# Fitting a nanobody to a YtkA-like domain

A binder at this site faces a chemical puzzle: on a stretch of beta strands and nearby loops, acidic and basic side chains lie among valines and tyrosines. It must cover the greasy patches without stranding a charge or crowding a like one. The target is a YtkA-like domain-containing protein from an Acidobacteriaceae bacterium, and the binder is a nanobody. All structures and outcomes here are computed, and nothing is measured in a laboratory.

Target sequence: MKALALLLCAAGILIFQEREGNFVIRFEPKAVLQANAPIPFQITVQDALQKPLIQATVSLQIETADHKDVRVYKAPAIGDGTYMAKPVFPVSGEWNVYVEVHRGGAMTGRTMQFNIPESAAP

Starting nanobody: QVQLVESGGGLVRTGGSLRLSCAASGSTSSYKTFKWYRQAPGLQREWIATIYSRGEVFYASSVEGRFTGSRENEETVYLYLNNLEPEDTAVYYCEVTLGIRRPSYWGQGTQVTVSS

Structure prediction before any mutation:
Amino acid sequence: MKALALLLCAAGILIFQEREGNFVIRFEPKAVLQANAPIPFQITVQDALQKPLIQATVSLQIETADHKDVRVYKAPAIGDGTYMAKPVFPVSGEWNVYVEVHRGGAMTGRTMQFNIPESAAP
Amino acid sequence: QVQLVESGGGLVRTGGSLRLSCAASGSTSSYKTFKWYRQAPGLQREWIATIYSRGEVFYASSVEGRFTGSRENEETVYLYLNNLEPEDTAVYYCEVTLGIRRPSYWGQGTQVTVSS
């Protein structure tokens, strides 16, 4: 839940929330999902007017379902509102992949789940 | 209930440096992610840096190369402000989250003023 933060100076307590950016985030792997190899994820970001969101700071986090293994990756721009991260999943199983986009004072995040197969065959 | 306290702000001249700190209490989670923001009067709040639980730091392009984030331990992070300019004048805030997108907590802010 994101909410507009209000500055409350009474008793010295301040509560703030980062402003929701309403960015549209789409991302998908561009290689076969497998453990212990860099998997390129292409991330496409648009603003609320459906224009490519350039010059954003984009990160990708992977997290196991039990929240015990969390890793973060930069996603540098590759052009026209598209960004690329290359996470390495250390083990097979179910992983949350969270992409977070910042520009200015606004942020949007999106989570998707991916199953990393335990595969001996391509 | 997690509580955050920012400190280390003050008045400095252009080109000066400051170290801000953010201390979280009231949580035993080892997966804390800290974010730094700033807000100048009349402007929207700006994200500056994220310090992840493993110590990695991501920066906004506006401060990369001048500001350095670091993590002392599970409860305390720093933001080193170098080569300060008048445009860096703002209240600096810390936010902490307990893992991916779980409830976040904010501090009261610490004022940084950069004089010509």
């Amino acid at each position: 839940m994101k909410a507009l933060a209000l500055l409350l100076c009474a008793a010295g307590i301040l509560i703030f929330q980062e402003r929701e950016g309403n960015f549209v985030i789409r991302f998908e792997p561009k290689a076969v999902l497998q453990a212990n190899a860099p998997i390129p994820f292409q991330i496409t970001v648009q603003d609320a007017l459906q224009k490519p969101l350039i010059q954003a700071t984009v990160s990708l986090q992977i997290e196991t379902a039990d929240h015990k293994d969390v890793r973060v990756y930069k996603a540098p721009a590759i052009g026209d509102g598209t960004y690329m991260a290359k996470p390495v999943f250390p083990v097979s199983g179910e992983w949350n992949v969270y992409v977070e986009v910042h520009r200015g004072g606004a942020m949007t995040g999106r989570t998707m789940q991916f199953n990393i197969p335990e595969s001996a065959a391509p | 209930q997690v509580q955050l306290v920012e400190s280390g702000g003050g008045l400095v001249r252009t080109g000066g440096s400051l170290r801000l700190s953010c201390a979280a209490s009231g949580s035993t989670s080892s997966y804390k992610t800290f974010k730094w923001y700033r807000q100048a009067p009349g402007l929207q709040r700006e994200w500056i840096a994220t310090i992840y639980s493993r110590g990695e730091v991501f920066y906004a392009s506006s401060v990369e190369g001048r500001f350095t984030g670091s993590r002392e331990n599970e409860e305390t992070v720093y933001l080193y402000l170098n080569n300060l300019e008048p445009e860096d004048t703002a209240v600096y805030y810390c936010e902490v989250t307990l893992g991916i997108r779980r409830p976040s907590y904010w501090g009261q802010g610490t004022q940084v003023t950069v004089s010509s």

Numbering runs sequentially along each chain, not by an antibody scheme. Every change is made in the binder, on the running best, which is initially the starting design.

1. Do Phe58Tyr, Tyr59Arg and Arg102Asp strengthen binding? No, predicted binding is much weaker. In the binder's CDR2, Phe58 lies against target Ser59, Val72 and Lys74, and Tyr59 grazes target Thr57; in CDR3, Arg102 rests on target His67. The variant adds a hydroxyl and a charge and reverses another charge, but it has no reliable placement, so the cause stays open.

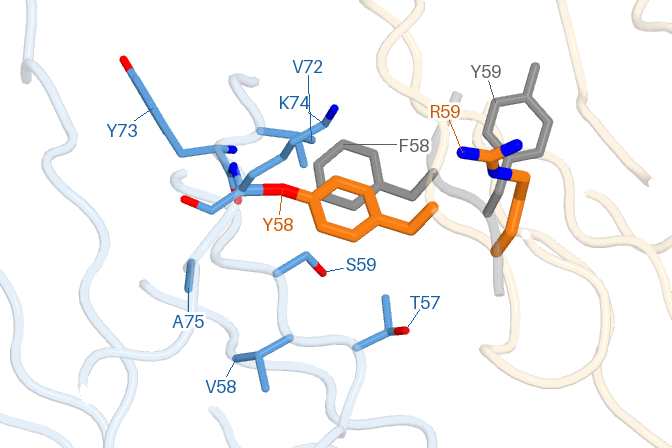
Phe58Tyr and Tyr59Arg near target Thr57, Ser59, Val72 and Lys74, with old side chains gray, new ones orange and target residues blue. Throughout, dashed lines are the polar contacts of just the one model drawn; a bond that most other predictions lack is treated as absent in the text.

2. Are Tyr52Leu, Phe58Met and Ile100Phe deleterious to binding? Yes, severely so in the prediction. Binder Tyr52, in CDR2, hydrogen-bonds to target Ser59, which leucine cannot do. Binder Ile100, in CDR3, nestles against target Gln61, Glu63 and Tyr98, where a rigid ring may fit poorly. The variant's position is too uncertain to test either idea.

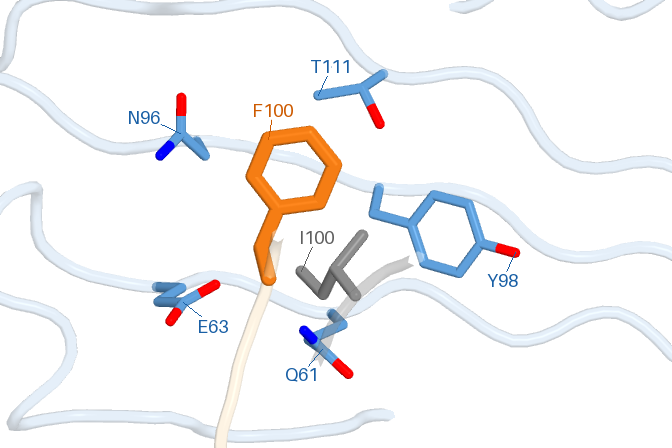
Ile100Phe beside target Gln61, Glu63 and Tyr98.

3. Does the variant with Phe58Ile and Arg102Leu hold the target more tightly? Seemingly yes, by prediction, and it becomes the running best. Ile58 keeps only target Lys74 of the ring's partners, while Leu102 still meets target His67, now without a charge. The binder shifts, bringing its Ile100 against target Thr111. The new seating may matter more than either side chain alone.

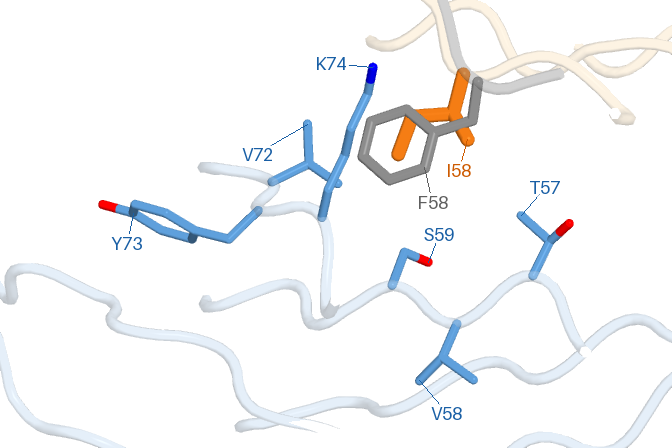
Phe58Ile with target Ser59, Val72 and Lys74.

4. Are Tyr31Trp and Arg54Gln predicted to improve on the running best? No, they are a step backward. In CDR1, Tyr31 leans on target His67 and Lys68, whereas the larger tryptophan finds no lasting partner. In CDR2, Gln54 removes a positive charge near target Arg71 and hydrogen-bonds to the backbone of target Val70. That looks helpful, so the loss at 31 may outweigh it.

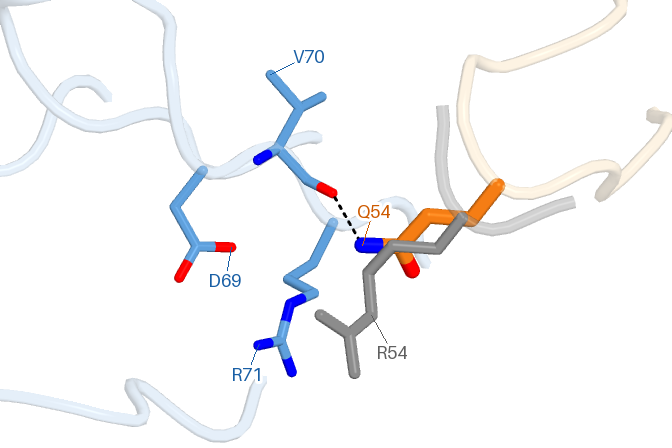
Arg54Gln near target Asp69, Val70 and Arg71.

5. Do Lys35Arg and Arg54Glu strengthen binding? No, modelled binding gets weaker. In CDR1, Arg35 preserves the lysine's salt bridge to target Glu100 but comes close to the like-charged target Arg19. Glu54 might be expected to pair with target Arg71, yet only brushes it. The binder shifts, gaining a salt bridge from its Glu95 to target Arg19, while its Tyr31 and Tyr37 lose target His67 and Glu18, respectively.

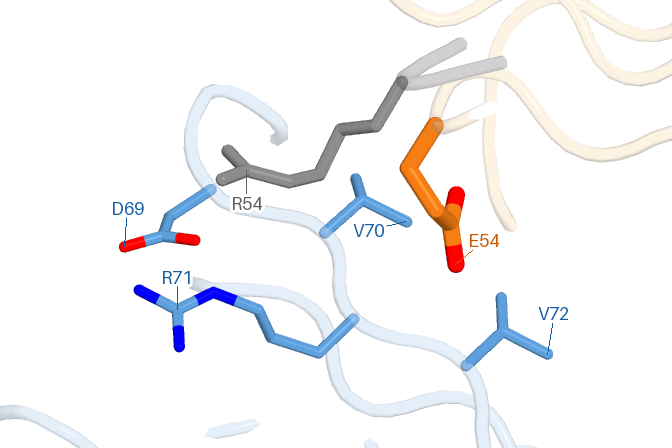
Arg54Glu near target Arg71 and Val72.

6. Are Arg101Lys and Leu102Ile deleterious? Yes, the prediction says they are. These CDR3 swaps look conservative, but firm contacts, from 101 to target Thr111 and from 102 to target His67, become glancing ones. Binder Ile100 also loses target Gln61 and its backbone hydrogen bond to target Glu63. New contacts with target Val72 and Lys74 apparently do not make up for the loosened loop.

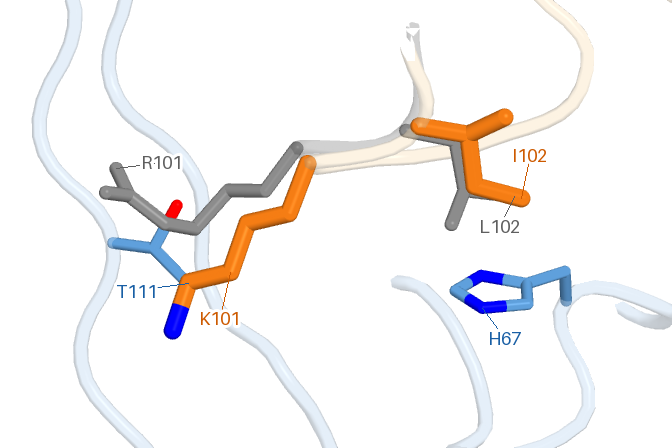
Arg101Lys and Leu102Ile with target Thr111 and His67.

7. Does the variant with Tyr31Lys, Tyr52Thr and Glu56Leu hold on more tightly? Its predicted grip does tighten, making it the running best. Lys31 lies along target Lys68 and Val70, and the smaller Thr52 keeps target Val72 but gives up Gln61. At 56 in CDR2, leucine trades the glutamate's contact with target Val72 for Tyr73 and Lys74, whose ring and hydrocarbon stem plausibly suit it. Binder Gln44 gains a hydrogen bond to target Arg19, and binder Ile100 reaches target Asn96. No single change can claim the benefit.

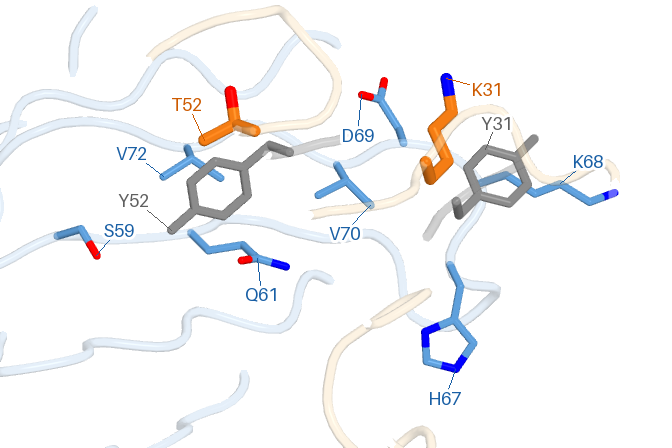
Tyr31Lys and Tyr52Thr near target Gln61, Lys68, Val70 and Val72.

8. Are Ser29Phe, Arg54Trp and Arg101Gly predicted to be an improvement? No, they are a long step backward, with no dependable arrangement on the target. In the running best, Ser29 in CDR1 has no regular partner, Arg54 forms a salt bridge with target Asp69 while lying against Arg71, and Arg101 skims target Thr111. The variant strips away two positive charges and may make CDR3 floppier.

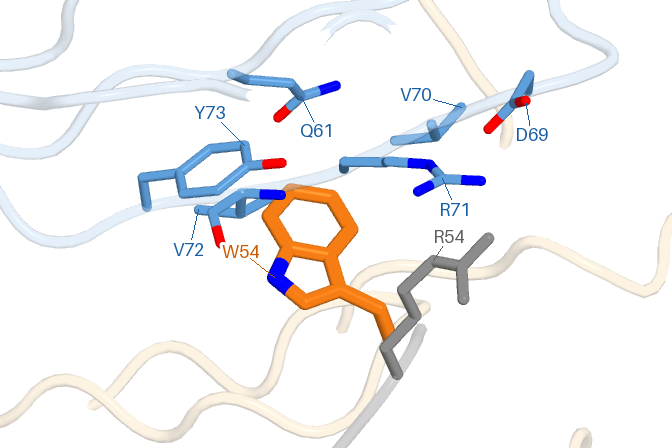
Arg54Trp overlaid on the earlier design's pose, near target Asp69, Arg71 and Tyr73.

9. Do Arg54Asn, Ile58Val and Ile100Leu strengthen binding? No, computed binding falls sharply. Asn54 loses the salt bridge to target Asp69, and the shorter Val58 hardly reaches target Lys74. Leu100 keeps target Glu63 and Tyr98 but lets go of Gln61, Asn96 and Thr111. Leucine and isoleucine are isomers, so where the chain branches seems to matter, though all three positions lose contact.

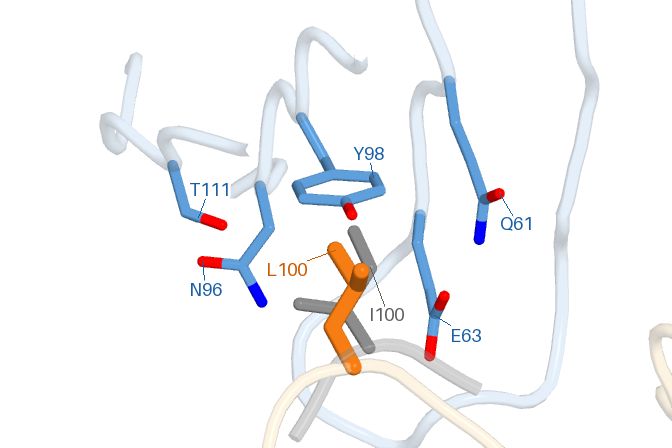
Ile100Leu among target Gln61, Glu63, Asn96, Tyr98 and Thr111.

10. Are Leu56Gly, Gly99Ile and Arg101Pro deleterious? Yes, the predicted harm is large, and no trustworthy complex emerges. Glycine removes the side chain that covers target Tyr73 and Lys74. Binder Gly99 passes close to target Glu63 and His67, so bulk there, with a proline at 101, could distort CDR3 on both sides of Ile100.

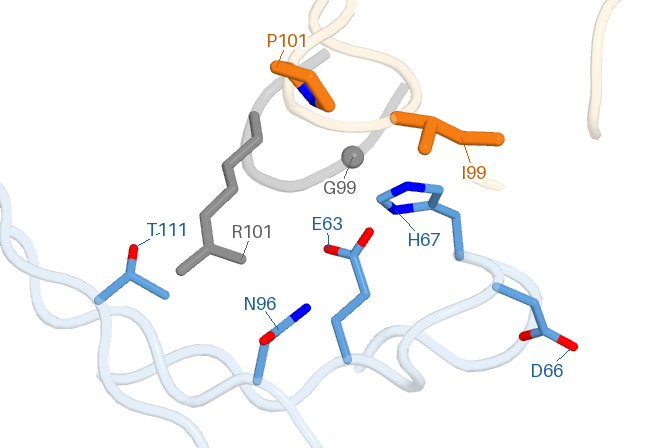
Gly99Ile and Arg101Pro overlaid on the earlier design's pose, near target Glu63, His67 and Thr111.

11. Does the variant with Ile58Arg, Ile100Trp and Arg101Tyr hold on more tightly? Seemingly not; its predicted grip loosens greatly, and where it sits is unclear. Arg58 would bring a positive charge toward target Lys74. Rings at 100 and 101 might crowd the patch around target Tyr98 and Thr111, where isoleucine fits closely.

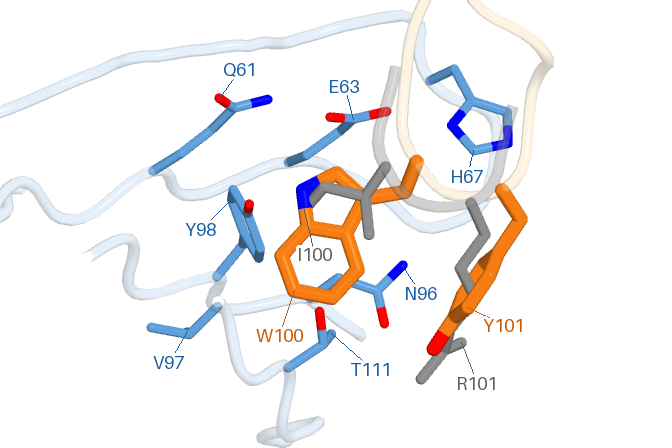
Ile100Trp and Arg101Tyr overlaid on the earlier design's pose, near target Glu63, Tyr98 and Thr111.

12. Are Arg54Trp and Arg101Gly predicted to improve on the running best? No, they fall far behind it. Trp54 rests on target Arg71 but forfeits the salt bridge to Asp69, and Gly101 makes no sustained contact. Binder Lys31 loses target Val70, and binder Ile100 loses target Thr111. Compared with variant 8, this shows that the pair fares badly with or without Ser29Phe, but not which member is responsible.

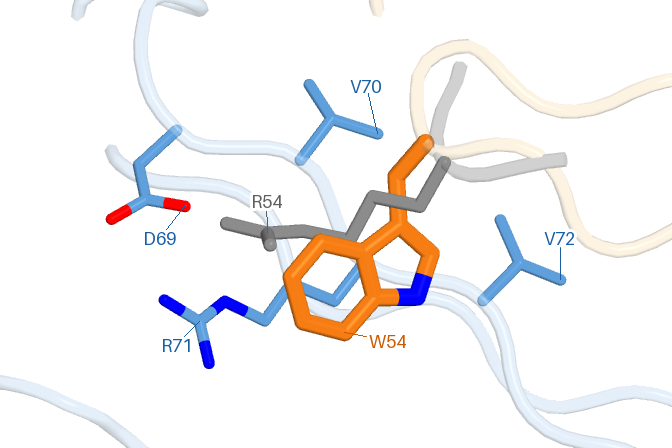
Arg54Trp with target Asp69 and Arg71.

13. Do Lys35Asn, Leu56Val and Val57Leu strengthen binding? No, binding is expected to be far weaker, and the model cannot place the binder with confidence. Neutral asparagine cannot replace the salt bridge from binder Lys35 to target Glu100. In CDR2, valine at 56 has less reach toward target Tyr73, while the original Val57 only grazes target Lys74. The lost charge pair is a plausible cause, though it is not isolated.

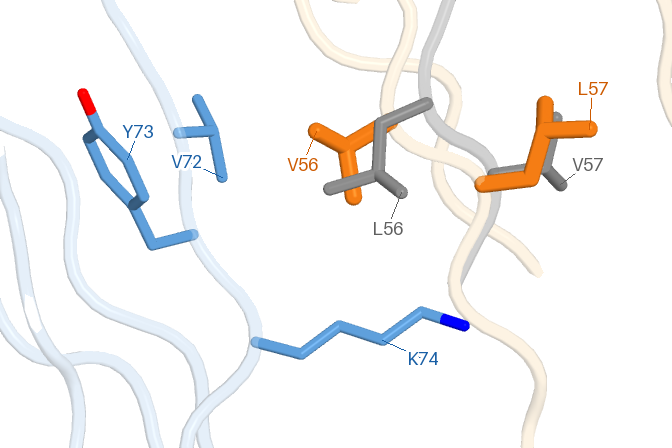
Leu56Val and Val57Leu overlaid on the earlier design's pose, beside target Tyr73 and Lys74.

14. Are Ser29Phe, Thr33Pro and Arg54Trp deleterious? No, they are predicted to be advantageous, and this becomes the running best. Phe29 stays without a steady partner, but Pro33 in CDR1 meets target Val72, which threonine did not. Trp54 lies against target Arg71 and Tyr73 and hydrogen-bonds to the backbone of Val72. Binder Lys31 leaves target Lys68 and Val70 to take over the salt bridge with Asp69, and binder Lys32 bonds to the backbone of target His67. Binder Leu56 loses target Lys74, while binder Arg101 settles on target Thr111. Set against variants 8 and 12, this suggests that Trp54 needs Pro33, a retained Arg101, or both.

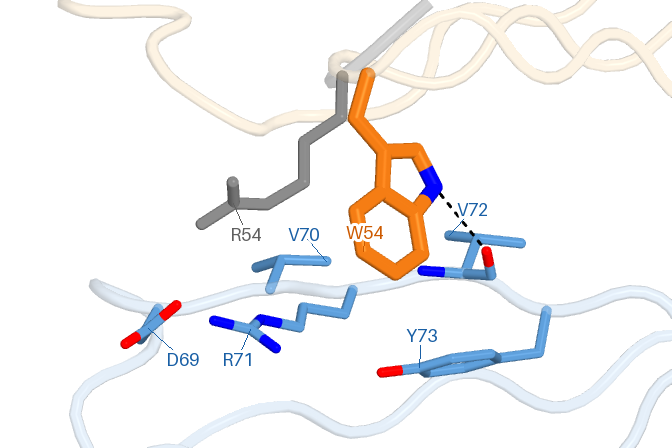
Arg54Trp with target Arg71, Val72 and Tyr73.

15. Does the variant with Pro33Leu, Lys35Ser and Ile58Met hold on more tightly? Seemingly not; the modelled grip is far looser, with no credible docking. Serine cannot form a salt bridge with target Glu100, echoing variant 13. The proline on target Val72 and the isoleucine on target Lys74 also give way to more flexible residues, so the blame may be shared.

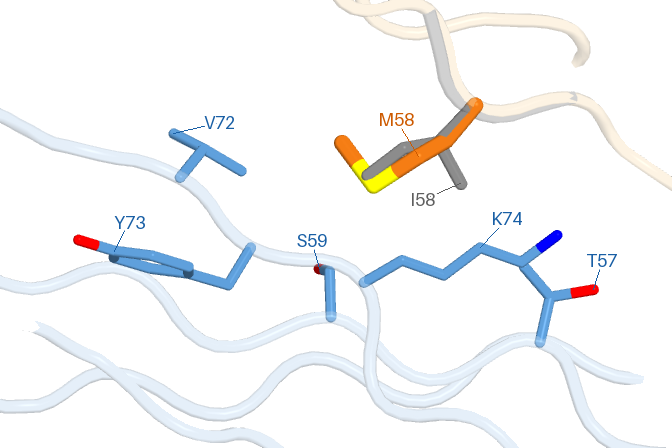
Ile58Met overlaid on the earlier design's pose, near target Val72 and Lys74.

16. Are Lys31Asp, Pro33Leu and Tyr59His predicted to be an improvement? No, they are a major setback. Asp31 gives up the salt bridge to target Asp69, whose charge it now shares. Leu33 touches both target Val70 and Val72, yet binder Trp54 loses target Tyr73 and its hydrogen bond to the Val72 backbone. Perhaps the leucine intrudes on the tryptophan's seat. His59, like the tyrosine, only skims target Thr57.

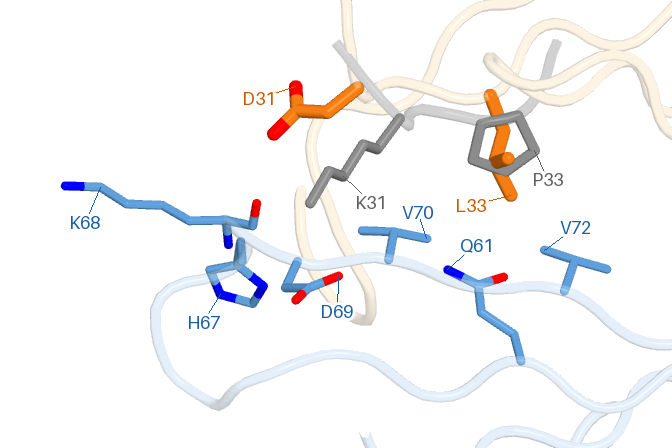
Pro33Leu and Lys31Asp near target Asp69, Val70 and Val72.

17. Do Leu56Trp, Ile100Asn and Arg101Leu strengthen binding? No, predicted binding drops steeply, and the complex is left ill-defined. Asparagine puts a polar amide where isoleucine spans target Gln61, Glu63, Asn96, Tyr98 and Thr111. The other changes alter the residues resting on target Tyr73 and Thr111, so any of the three could contribute.

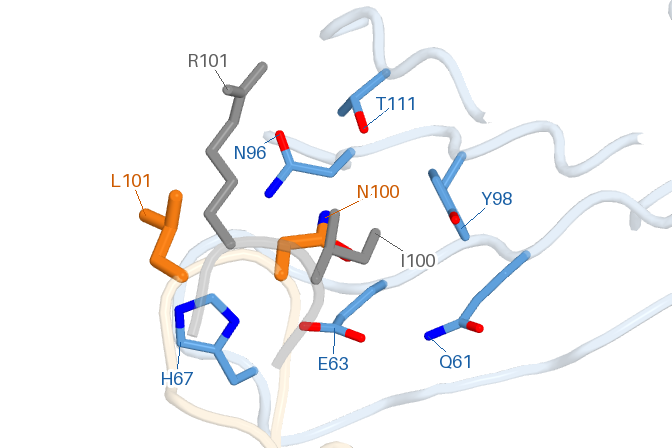
Ile100Asn and Arg101Leu overlaid on the earlier design's pose, near target Glu63, Tyr98 and Thr111.

18. Are Lys31Tyr, Ile58Phe and Thr97Ser deleterious? Yes, strongly so by prediction, leaving no convincing placement. Tyr31 cannot keep the salt bridge to target Asp69, Phe58 enlarges the residue against target Lys74, and Thr97 in CDR3 has no steady target contact to lose. Both rings belong to the starting design, so their suitability may depend on their surroundings.

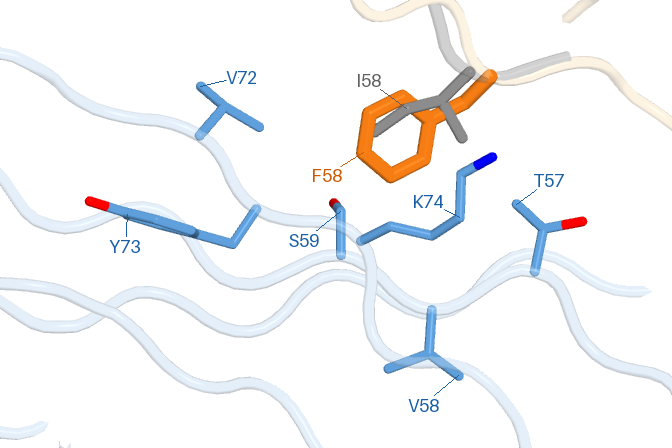
Ile58Phe near target Ser59, Val72 and Lys74.

The best design overall is variant 14, predicted to bind far better than the start. It carries Ser29Phe, Tyr31Lys, Thr33Pro, Tyr52Thr, Arg54Trp, Glu56Leu, Phe58Ile and Arg102Leu, and its interface is modelled with confidence.

Final nanobody: QVQLVESGGGLVRTGGSLRLSCAASGSTFSKKPFKWYRQAPGLQREWIATITSWGLVIYASSVEGRFTGSRENEETVYLYLNNLEPEDTAVYYCEVTLGIRLPSYWGQGTQVTVSS

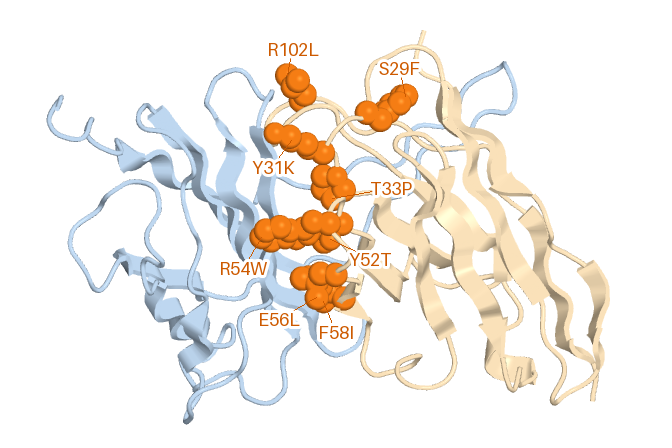
The whole final complex, with the target pale blue, the binder pale orange and side chains that differ from the start as orange spheres.

What does this target want from a binder? The predictions favor lysines at binder positions 31 and 35, pairing with target Asp69 and Glu100. Along the target strand from Arg71 to Lys74, they favor a largely nonpolar cover: compact Pro33 and Thr52, the broad ring of Trp54 with its hydrogen bond, and aliphatic Leu56 and Ile58. In CDR3, they favor beta-branched Ile100 against the patch around target Tyr98, followed by long Arg101 on target Thr111 and Leu102 on target His67. The binder's unchanged framework residues Tyr37, Gln44, Arg45 and Trp47 complete the interface, meeting target Glu18, Arg19, Phe16 and His102, respectively.

The predictions argue against removing either lysine's charge, shortening 56 or 58, and replacing Ile100 or Arg101, even with close relatives. Because changes always come in groups here, these preferences describe combinations, and a side chain favored in one setting may not be favored in another.